# Reading a Predicted Interface: A Three-Helix-Contact Story Told One Mutant at a Time

The target is UPF0102 protein A3J54_00690 from Candidatus Ryanbacteria; the sequence shown may be one domain of it.

Target sequence: MYSIKRKKGNVGEDIVVSYLENVGFKILDRNYLKKCGEIDVVAEKSKKVYFIEVKSSVLSSFNGFSETNDIEHWKIIVLDEPSSVSCETEDGVFNPVWNMTNKKKSSFSKIIKTYLADKYGEAMPEFQIDLVSVLLDFYKKIAYINRIENVLLENN

Starting binder, a 91-residue minibinder: SEDEEEARRIFSGARTLRERLSKLVSVYLEALMLAESPEDRDYLARLWRLARDNAKEAARGGERRREYRRRVIRYVGRLIRFIRRQRRRRR

Modelled complex:
Amino acid sequence: MYSIKRKKGNVGEDIVVSYLENVGFKILDRNYLKKCGEIDVVAEKSKKVYFIEVKSSVLSSFNGFSETNDIEHWKIIVLDEPSSVSCETEDGVFNPVWNMTNKKKSSFSKIIKTYLADKYGEAMPEFQIDLVSVLLDFYKKIAYINRIENVLLENN
Amino acid sequence: SEDEEEARRIFSGARTLRERLSKLVSVYLEALMLAESPEDRDYLARLWRLARDNAKEAARGGERRREYRRRVIRYVGRLIRFIRRQRRRRR
Repeated sequence: MYSIKRKKGNVGEDIVVSYLENVGFKILDRNYLKKCGEIDVVAEKSKKVYFIEVKSSVLSSFNGFSETNDIEHWKIIVLDEPSSVSCETEDGVFNPVWNMTNKKKSSFSKIIKTYLADKYGEAMPEFQIDLVSVLLDFYKKIAYINRIENVLLENN
Repeated sequence: SEDEEEARRIFSGARTLRERLSKLVSVYLEALMLAESPEDRDYLARLWRLARDNAKEAARGGERRREYRRRVIRYVGRLIRFIRRQRRRRR
């Protein structure tokens, strides 16, 4: 039985999963966790495996976003009721670019390798790493979604 | 080449297809962490697919097994060359 606390923390992830299913992905795993790391979402489309990191923020607390970002090109999804207002958001700052520390990169590489070995072994699939950014607007009851395919793991 | 010699060293203890694919994934992921452009990622993905497919063919055995293994070493050597080049540029 999963804890209510985990459900509360996953609003952005739930939205991403619904979006991915609507565009033809099959969800293989969510919150795949081992000692070496965690993968938010694992999905499949056309025999290719997608390792997906989800990053979400709440728009109502992010005053500068609409002036400096090209949100008009993001996908818009209407939020159904009841929507949780408690989610995994970054405190007061939305960053649409995935910035990972070297330690996070190493952990992510290890967990991907573990997943492929556990689930596929010698039947090694093609795979890629994607970032899906979600910006939540609870007043308009919408979410803005941007999927960045084949994310470059940049150092900052 | 030096890069191909390193590739042979990486695989020297990998006897099964599973072990060889594990080593290949590790090298490929290391290269991806150093990619700076979509063109880099496309190049690396092509090398990875070629190495993976030839490793699978080598594991099926037969008279061409050594040929497929040499191809794996060549493609992995190119992955290693990319890694070394990128690390030199970032110093």

Every structure and every outcome below is a computational model's opinion of how the two proteins meet, not something measured at the bench.

1. Does a surface residue far from the target matter? In the binder's first helix, Glu2 has no steady contact with the target. The replacement E2M swaps its negative charge for a long, nonpolar side chain. What happens to the mutant?

Prediction: E2M is expected to be tolerated, with binding about the same as the baseline, which stays unchanged. Met2 finds no steady target contact either. The likely reason is simply that this position sits outside the interface, so its chemistry has little to act on.

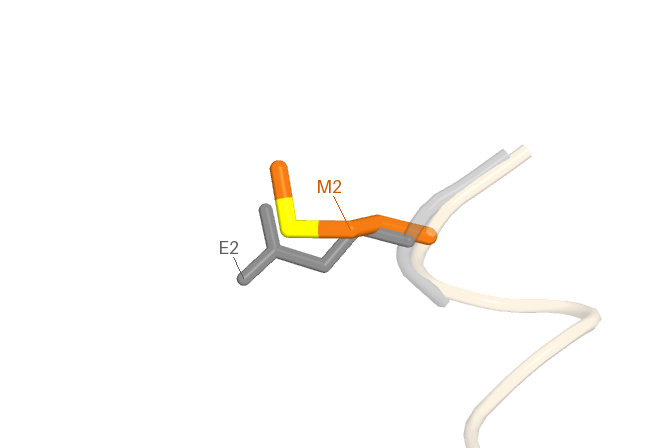
Close-up of E2M, with the old side chain in gray and the new one in orange; target residues would be blue, but none is close enough to be drawn. Here and below, any dashes link polar atoms that lie close in one sampled model; the text follows the consensus of the predictions, so the two can differ.

2. Can an aromatic ring stand in for a lysine at the interface? Lys56, in the binder's third helix, uses its side chain to hydrogen-bond to the backbone of the target's Met124, in a loop. The replacement K56Y puts a tyrosine there.

Prediction: K56Y is expected to be a weaker binder, and the baseline keeps Lys56. The model does not settle on a reliable placement for this mutant, so no new contacts can be read. Perhaps a rigid ring cannot easily replace a long, flexible chain at this spot.

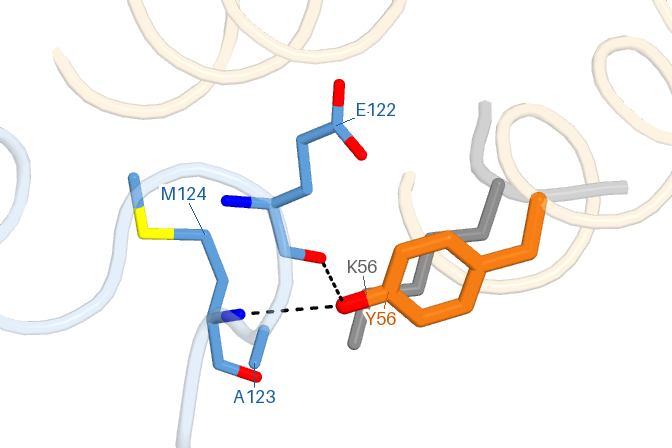
Close-up of K56Y, with target residues Glu122, Ala123 and Met124.

3. Is any greasy side chain good enough against a phenylalanine? Tyr28, in the binder's second helix, rests against Phe127, which lies in a strand of the target. The replacement Y28L keeps a nonpolar character but removes the ring.

Prediction: Y28L is predicted to be strongly damaging, so Tyr28 stays in the baseline. The mutant's placement on the target is too uncertain to describe new contacts. A plausible reading is that Phe127 favors an aromatic partner, which leucine cannot provide.

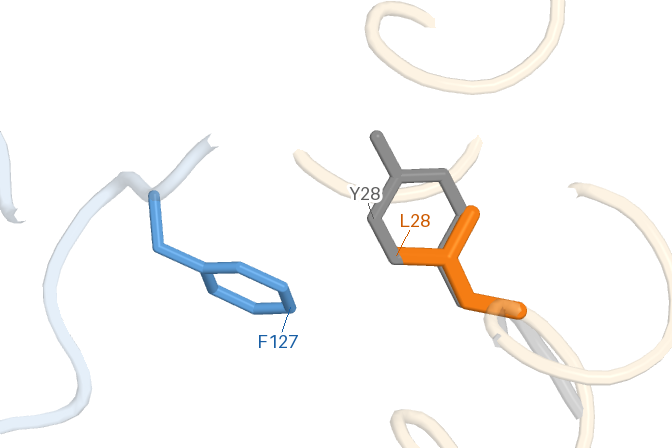
Close-up of Y28L, with the mutant laid onto the earlier design's pose and target residue Phe127 shown.

4. What if the same position carries a charge? The baseline still has Tyr28 against the target's Phe127. The replacement Y28D exchanges the large aromatic ring for a short, negatively charged side chain.

Prediction: a much weaker binder is expected, and the baseline does not change. Again the model offers no dependable arrangement of the two proteins. Aspartate lacks the ring, and its charge is also a poor match for a nonpolar phenylalanine, so either loss could contribute.

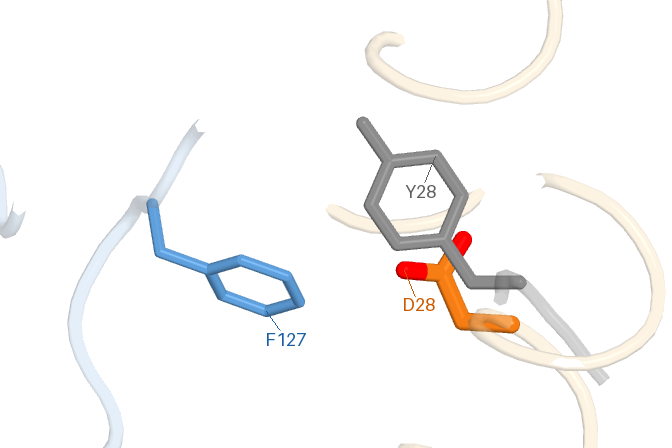
Close-up of Y28D, with target residue Phe127.

5. Could a longer, more flexible nonpolar chain do the job at position 28? The replacement Y28M again removes the tyrosine that lies against the target's Phe127, this time in favor of methionine.

Prediction: Y28M is predicted to be severely damaging, and Tyr28 remains in the baseline. No trustworthy set of new contacts emerges. Methionine offers length and a nonpolar surface but no aromatic ring, so the ring itself is the likeliest missing feature.

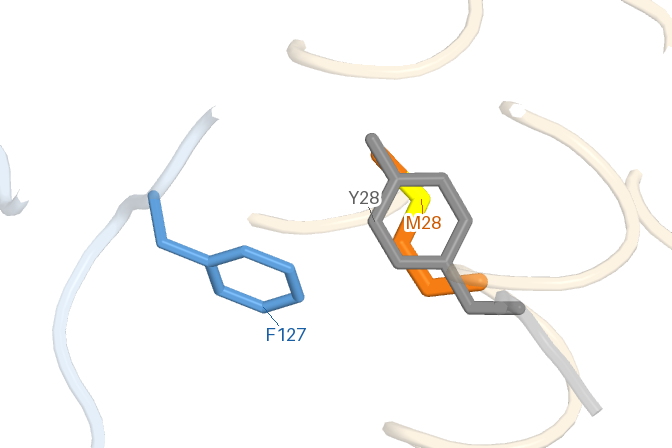
Close-up of Y28M, with target residue Phe127.

6. Does an arginine at the edge of a loop need its charge? Arg41, in the binder's third helix, hydrogen-bonds through its side chain to the backbone of the target's Asn150 and also lies against Asn150 and Leu152. The replacement R41Q offers a shorter, uncharged but still polar side chain.

Prediction: R41Q is expected to be a much stronger binder and is carried forward into the new baseline. Gln41 keeps the contacts with Asn150 and Leu152 and adds a hydrogen bond to the backbone of Val151. Elsewhere, the binder's Arg90 gains a salt bridge with the target's Glu154. A neutral amide may suit this stretch of exposed backbone better than a charged group, though the Arg90 contact could also play a part.

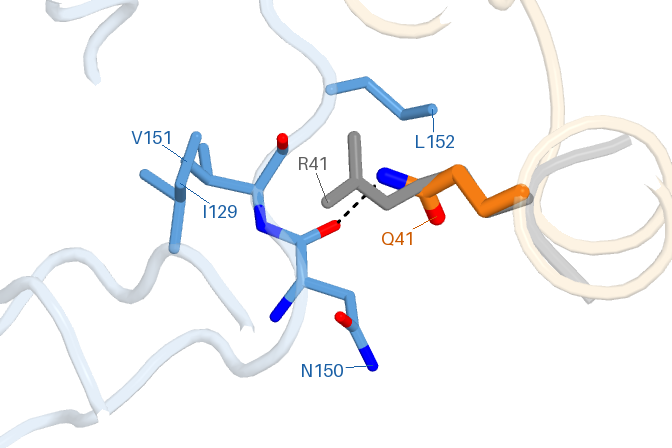
Close-up of R41Q, with target residues Ile129, Asn150, Val151 and Leu152.

7. Is there room for more nonpolar surface in the second helix? With Gln41 in place, the binder's Ser22 only grazes the target's Lys113, which sits in a helix. The replacement S22L puts a larger, nonpolar side chain there.

Prediction: S22L is predicted to be advantageous, a plain gain over the baseline, and it joins R41Q in the new one. Leu22 now lies against both Lys113 and Ala117. Some contacts disappear: the binder's Val25 and Leu29 let go of Lys113, and Arg90 loses its salt bridge with Glu154. The likely benefit is the extra nonpolar coverage around Ala117 and the carbon chain of Lys113.

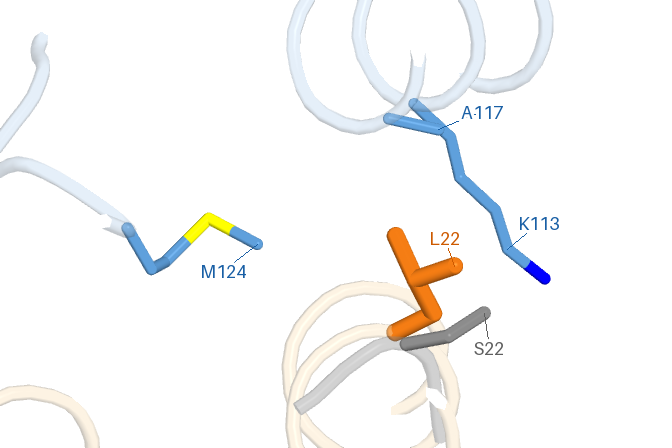
Close-up of S22L, with target residues Lys113, Ala117 and Met124.

8. Does position 41 still prefer glutamine once Leu22 is present? Gln41 hydrogen-bonds to the backbone of the target's Asn150 and Val151 and rests against Asn150 and Leu152. The replacement Q41R restores the original arginine while keeping Leu22.

Prediction: Q41R is expected to be a far weaker binder, so Gln41 stays. Arg41 keeps its hydrogen bond and contact at Asn150 but loses Val151 and Leu152. Farther away, Leu22 no longer touches Lys113, and the backbone hydrogen bond from the binder's Met33 to the target's Lys105 is gone. The likely local reason is that the charged side chain does not reproduce the amide's pair of backbone contacts.

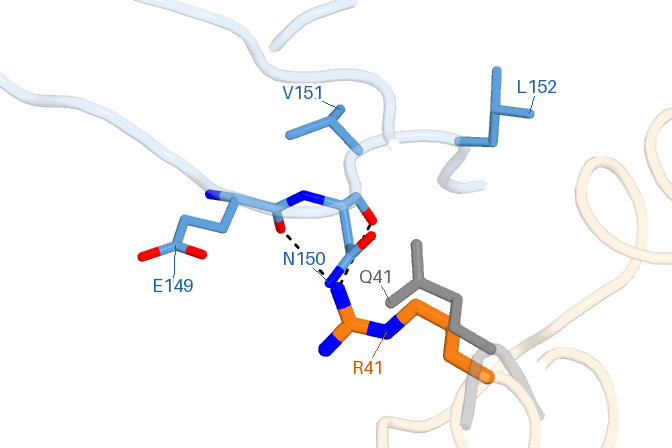
Close-up of Q41R, with target residues Glu149, Asn150, Val151 and Leu152.

9. Would an aromatic side chain improve the contact with a glycine-containing loop? Arg18, in the binder's second helix, hydrogen-bonds through its side chain to the backbone of the target's Ala117 and lies against Gly121. The replacement is R18Y.

Prediction: R18Y is predicted to be strongly damaging, and the baseline keeps Arg18. Tyr18 touches Gly121 and Glu122 but makes no hydrogen bond to Ala117. The binder's Val25 trades Leu116 and Met124 for Phe127, while Met33 loses its backbone hydrogen bond to Lys105. A flexible, positively charged chain may suit this spot better than a bulky ring, but the contacts alone do not settle the cause.

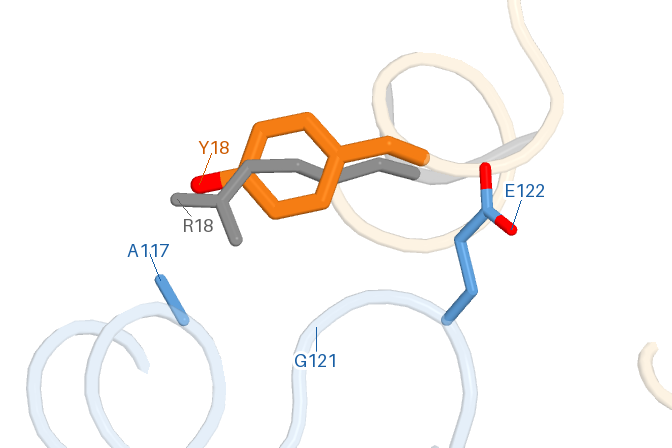
Close-up of R18Y, with target residues Ala117, Gly121 and Glu122.

10. Can a polar side chain replace methionine where the surface is mixed? Met33, in the binder's second helix, lies against the target's Lys105, Ser109 and Leu153, and its own backbone hydrogen-bonds to Lys105. The replacement M33Q keeps a similar length but adds a polar amide.

Prediction: the mutant is expected to bind far more weakly, so Met33 stays. Gln33 gains a hydrogen bond to Ser109 and touches Leu153 and Asn155, but it loses the contacts with Lys105. Elsewhere, Leu29 loses Ile112, Gln41 loses its bond to the Val151 backbone, and Arg52 loses its salt bridge with Glu126. The new hydrogen bond probably does not repay the loss of a nonpolar side chain.

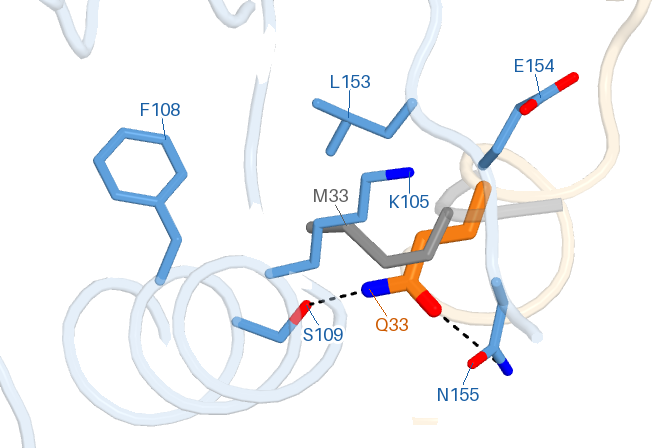
Close-up of M33Q, with target residues Lys105, Phe108, Ser109, Leu153, Glu154 and Asn155.

11. How much does position 18 depend on arginine itself? Arg18 still bonds to the backbone of the target's Ala117 and rests against Gly121. The replacement R18K retains a long, flexible, positively charged side chain.

Prediction: R18K is expected to be tolerated, about level with the baseline, which keeps Arg18. Lys18 lies against Ala117 and Gly121 without the hydrogen bond, and the binder's Val25 gains contact with Phe127. Keeping the charge and flexibility may be enough here; the hydrogen bond to Ala117 looks dispensable in the model.

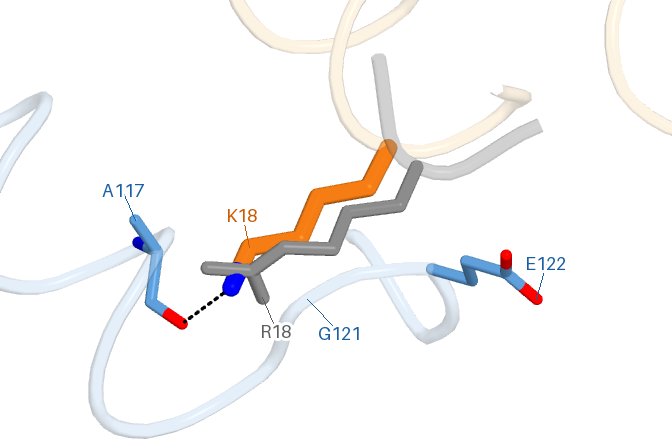
Close-up of R18K, with target residues Ala117, Gly121 and Glu122.

12. Could lysine succeed at position 41? Gln41 bonds to the backbone of the target's Asn150 and Val151 and touches Asn150 and Leu152. The replacement Q41K introduces a positive charge on a slimmer chain than arginine's.

Prediction: Q41K is predicted to be severely damaging, leaving Gln41 in the baseline. Lys41 keeps every local contact except the hydrogen bond to Val151. At a distance, Leu29 loses Ile112, Met33 loses its backbone bond to Lys105, and Arg52 loses its salt bridge with Glu126. A neutral amide again appears better suited than a charged chain, although the small local change hardly explains so large a drop.

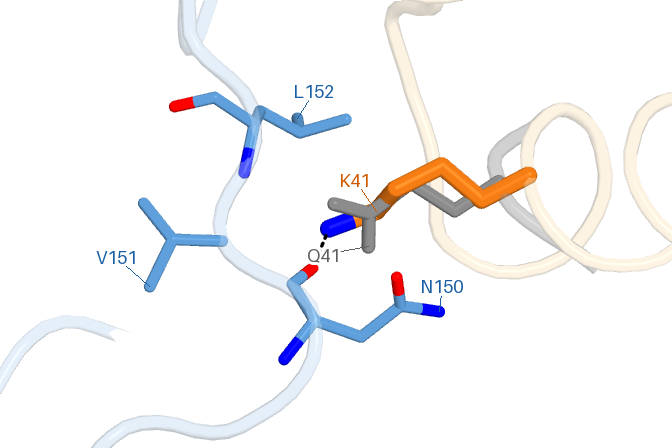
Close-up of Q41K, with target residues Asn150, Val151 and Leu152.

13. Does a bigger nonpolar side chain help at position 21? Leu21, in the binder's second helix, rests against Glu122 and Met124 in a target loop. The replacement L21F adds an aromatic ring.

Prediction: L21F is expected to be a much weaker binder, and Leu21 is retained. Phe21 reaches Leu116, Met124 and Pro125 but leaves Glu122. Around it, Leu22 loses Lys113, Val25 swaps Met124 for Phe127, and Met33 loses its backbone bond to Lys105. The ring's extra bulk may disturb neighboring contacts more than its own contacts repay.

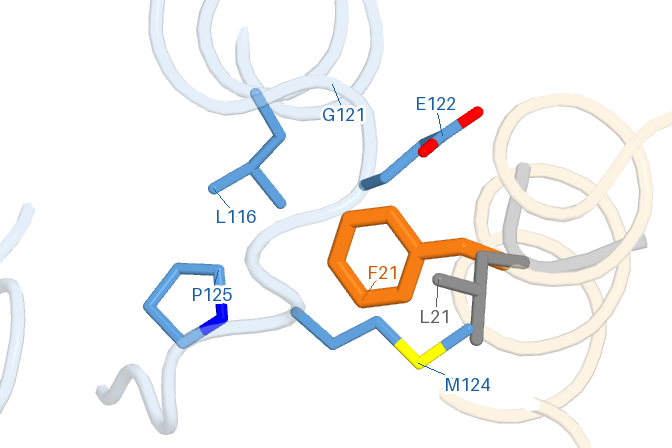
Close-up of L21F, with target residues Leu116, Gly121, Glu122, Met124 and Pro125.

14. What does reversing a charge do at a salt bridge? Arg49, in the binder's third helix, lies against the target's Glu126 and forms a salt bridge with it. The replacement R49E turns the positive side chain negative.

Prediction: R49E is predicted to be strongly damaging, so the baseline keeps Arg49. The model cannot place this mutant with any assurance. Two negative charges would face each other where opposite charges met before, and repulsion is the likely problem.

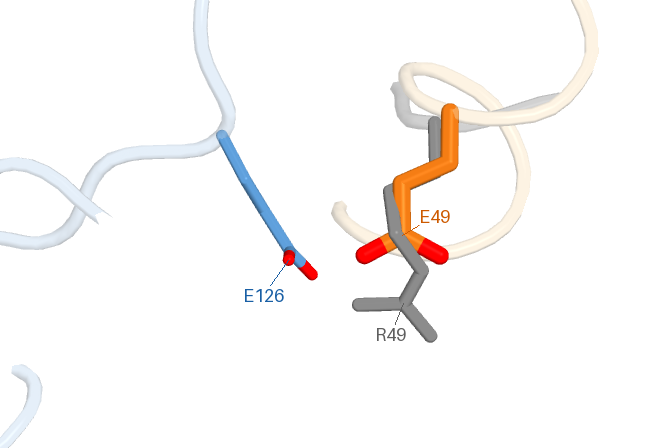
Close-up of R49E, with target residue Glu126.

15. Can a small polar residue fill a nonpolar position? Leu29, in the binder's second helix, lies against the target's Ser109, Ile112 and Phe127. The replacement L29S shortens the side chain and makes it polar.

Prediction: a far weaker binder is expected, and Leu29 stays. The modelled placement becomes unreliable, leaving no new contacts to interpret. Serine is probably too small and too polar to replace leucine's contact with Ile112 and Phe127.

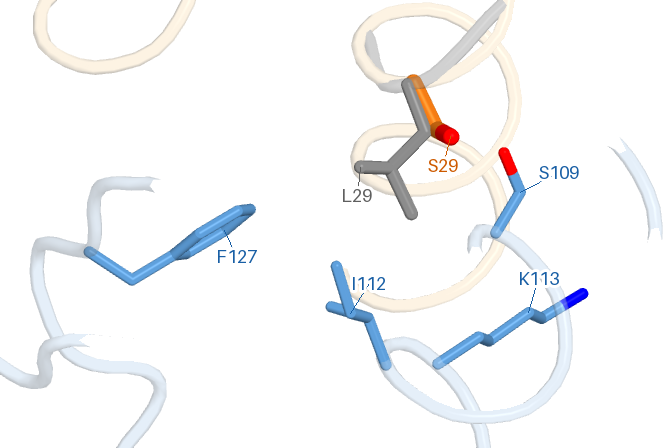
Close-up of L29S, with the mutant laid onto the earlier design's pose and target residues Ser109, Ile112, Lys113 and Phe127 shown.

The overall best design carries two replacements, R41Q and S22L, and is predicted to be a much stronger binder than the starting design.

Final binder: SEDEEEARRIFSGARTLRERLLKLVSVYLEALMLAESPEDQDYLARLWRLARDNAKEAARGGERRREYRRRVIRYVGRLIRFIRRQRRRRR

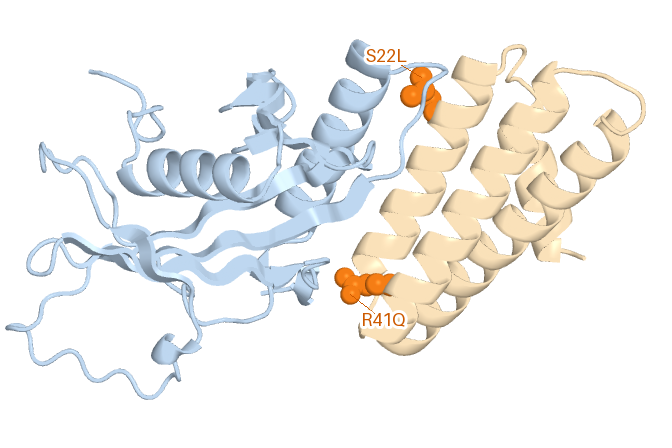
The whole final complex, with the target in pale blue, the binder in pale orange, and the side chains that differ from the start as orange spheres.

What does this target want from a binder? The predictions favor a second helix that presents mostly nonpolar side chains to the target. Position 28 favors tyrosine against Phe127; leucine, methionine and aspartate all fare badly. Position 29 favors leucine over serine, and position 33 favors methionine over glutamine, even though glutamine finds a hydrogen bond. At position 21, leucine is preferred to the larger phenylalanine, so more nonpolar bulk is not always better. At position 22, however, leucine improves on serine by covering Lys113 and Ala117. Position 18 accepts arginine or lysine, but not tyrosine.

The third helix supplies more of the polar contacts. Position 41 favors glutamine near Asn150 and Val151; arginine and lysine both do much worse, though distant contacts shift too. Position 49 favors a positive charge facing Glu126, and a negative one there is best avoided. Position 56 favors lysine over tyrosine near Met124. Arg52, which meets Met124 and Glu126, and Trp48, which lies against Met124 and Phe127, also appear in the final interface, but neither was varied, so their importance remains an inference.

Position 2, away from the target, seems free to change. The broader lesson is to match each side chain to its neighbors, and to be wary when a new local contact comes with losses elsewhere.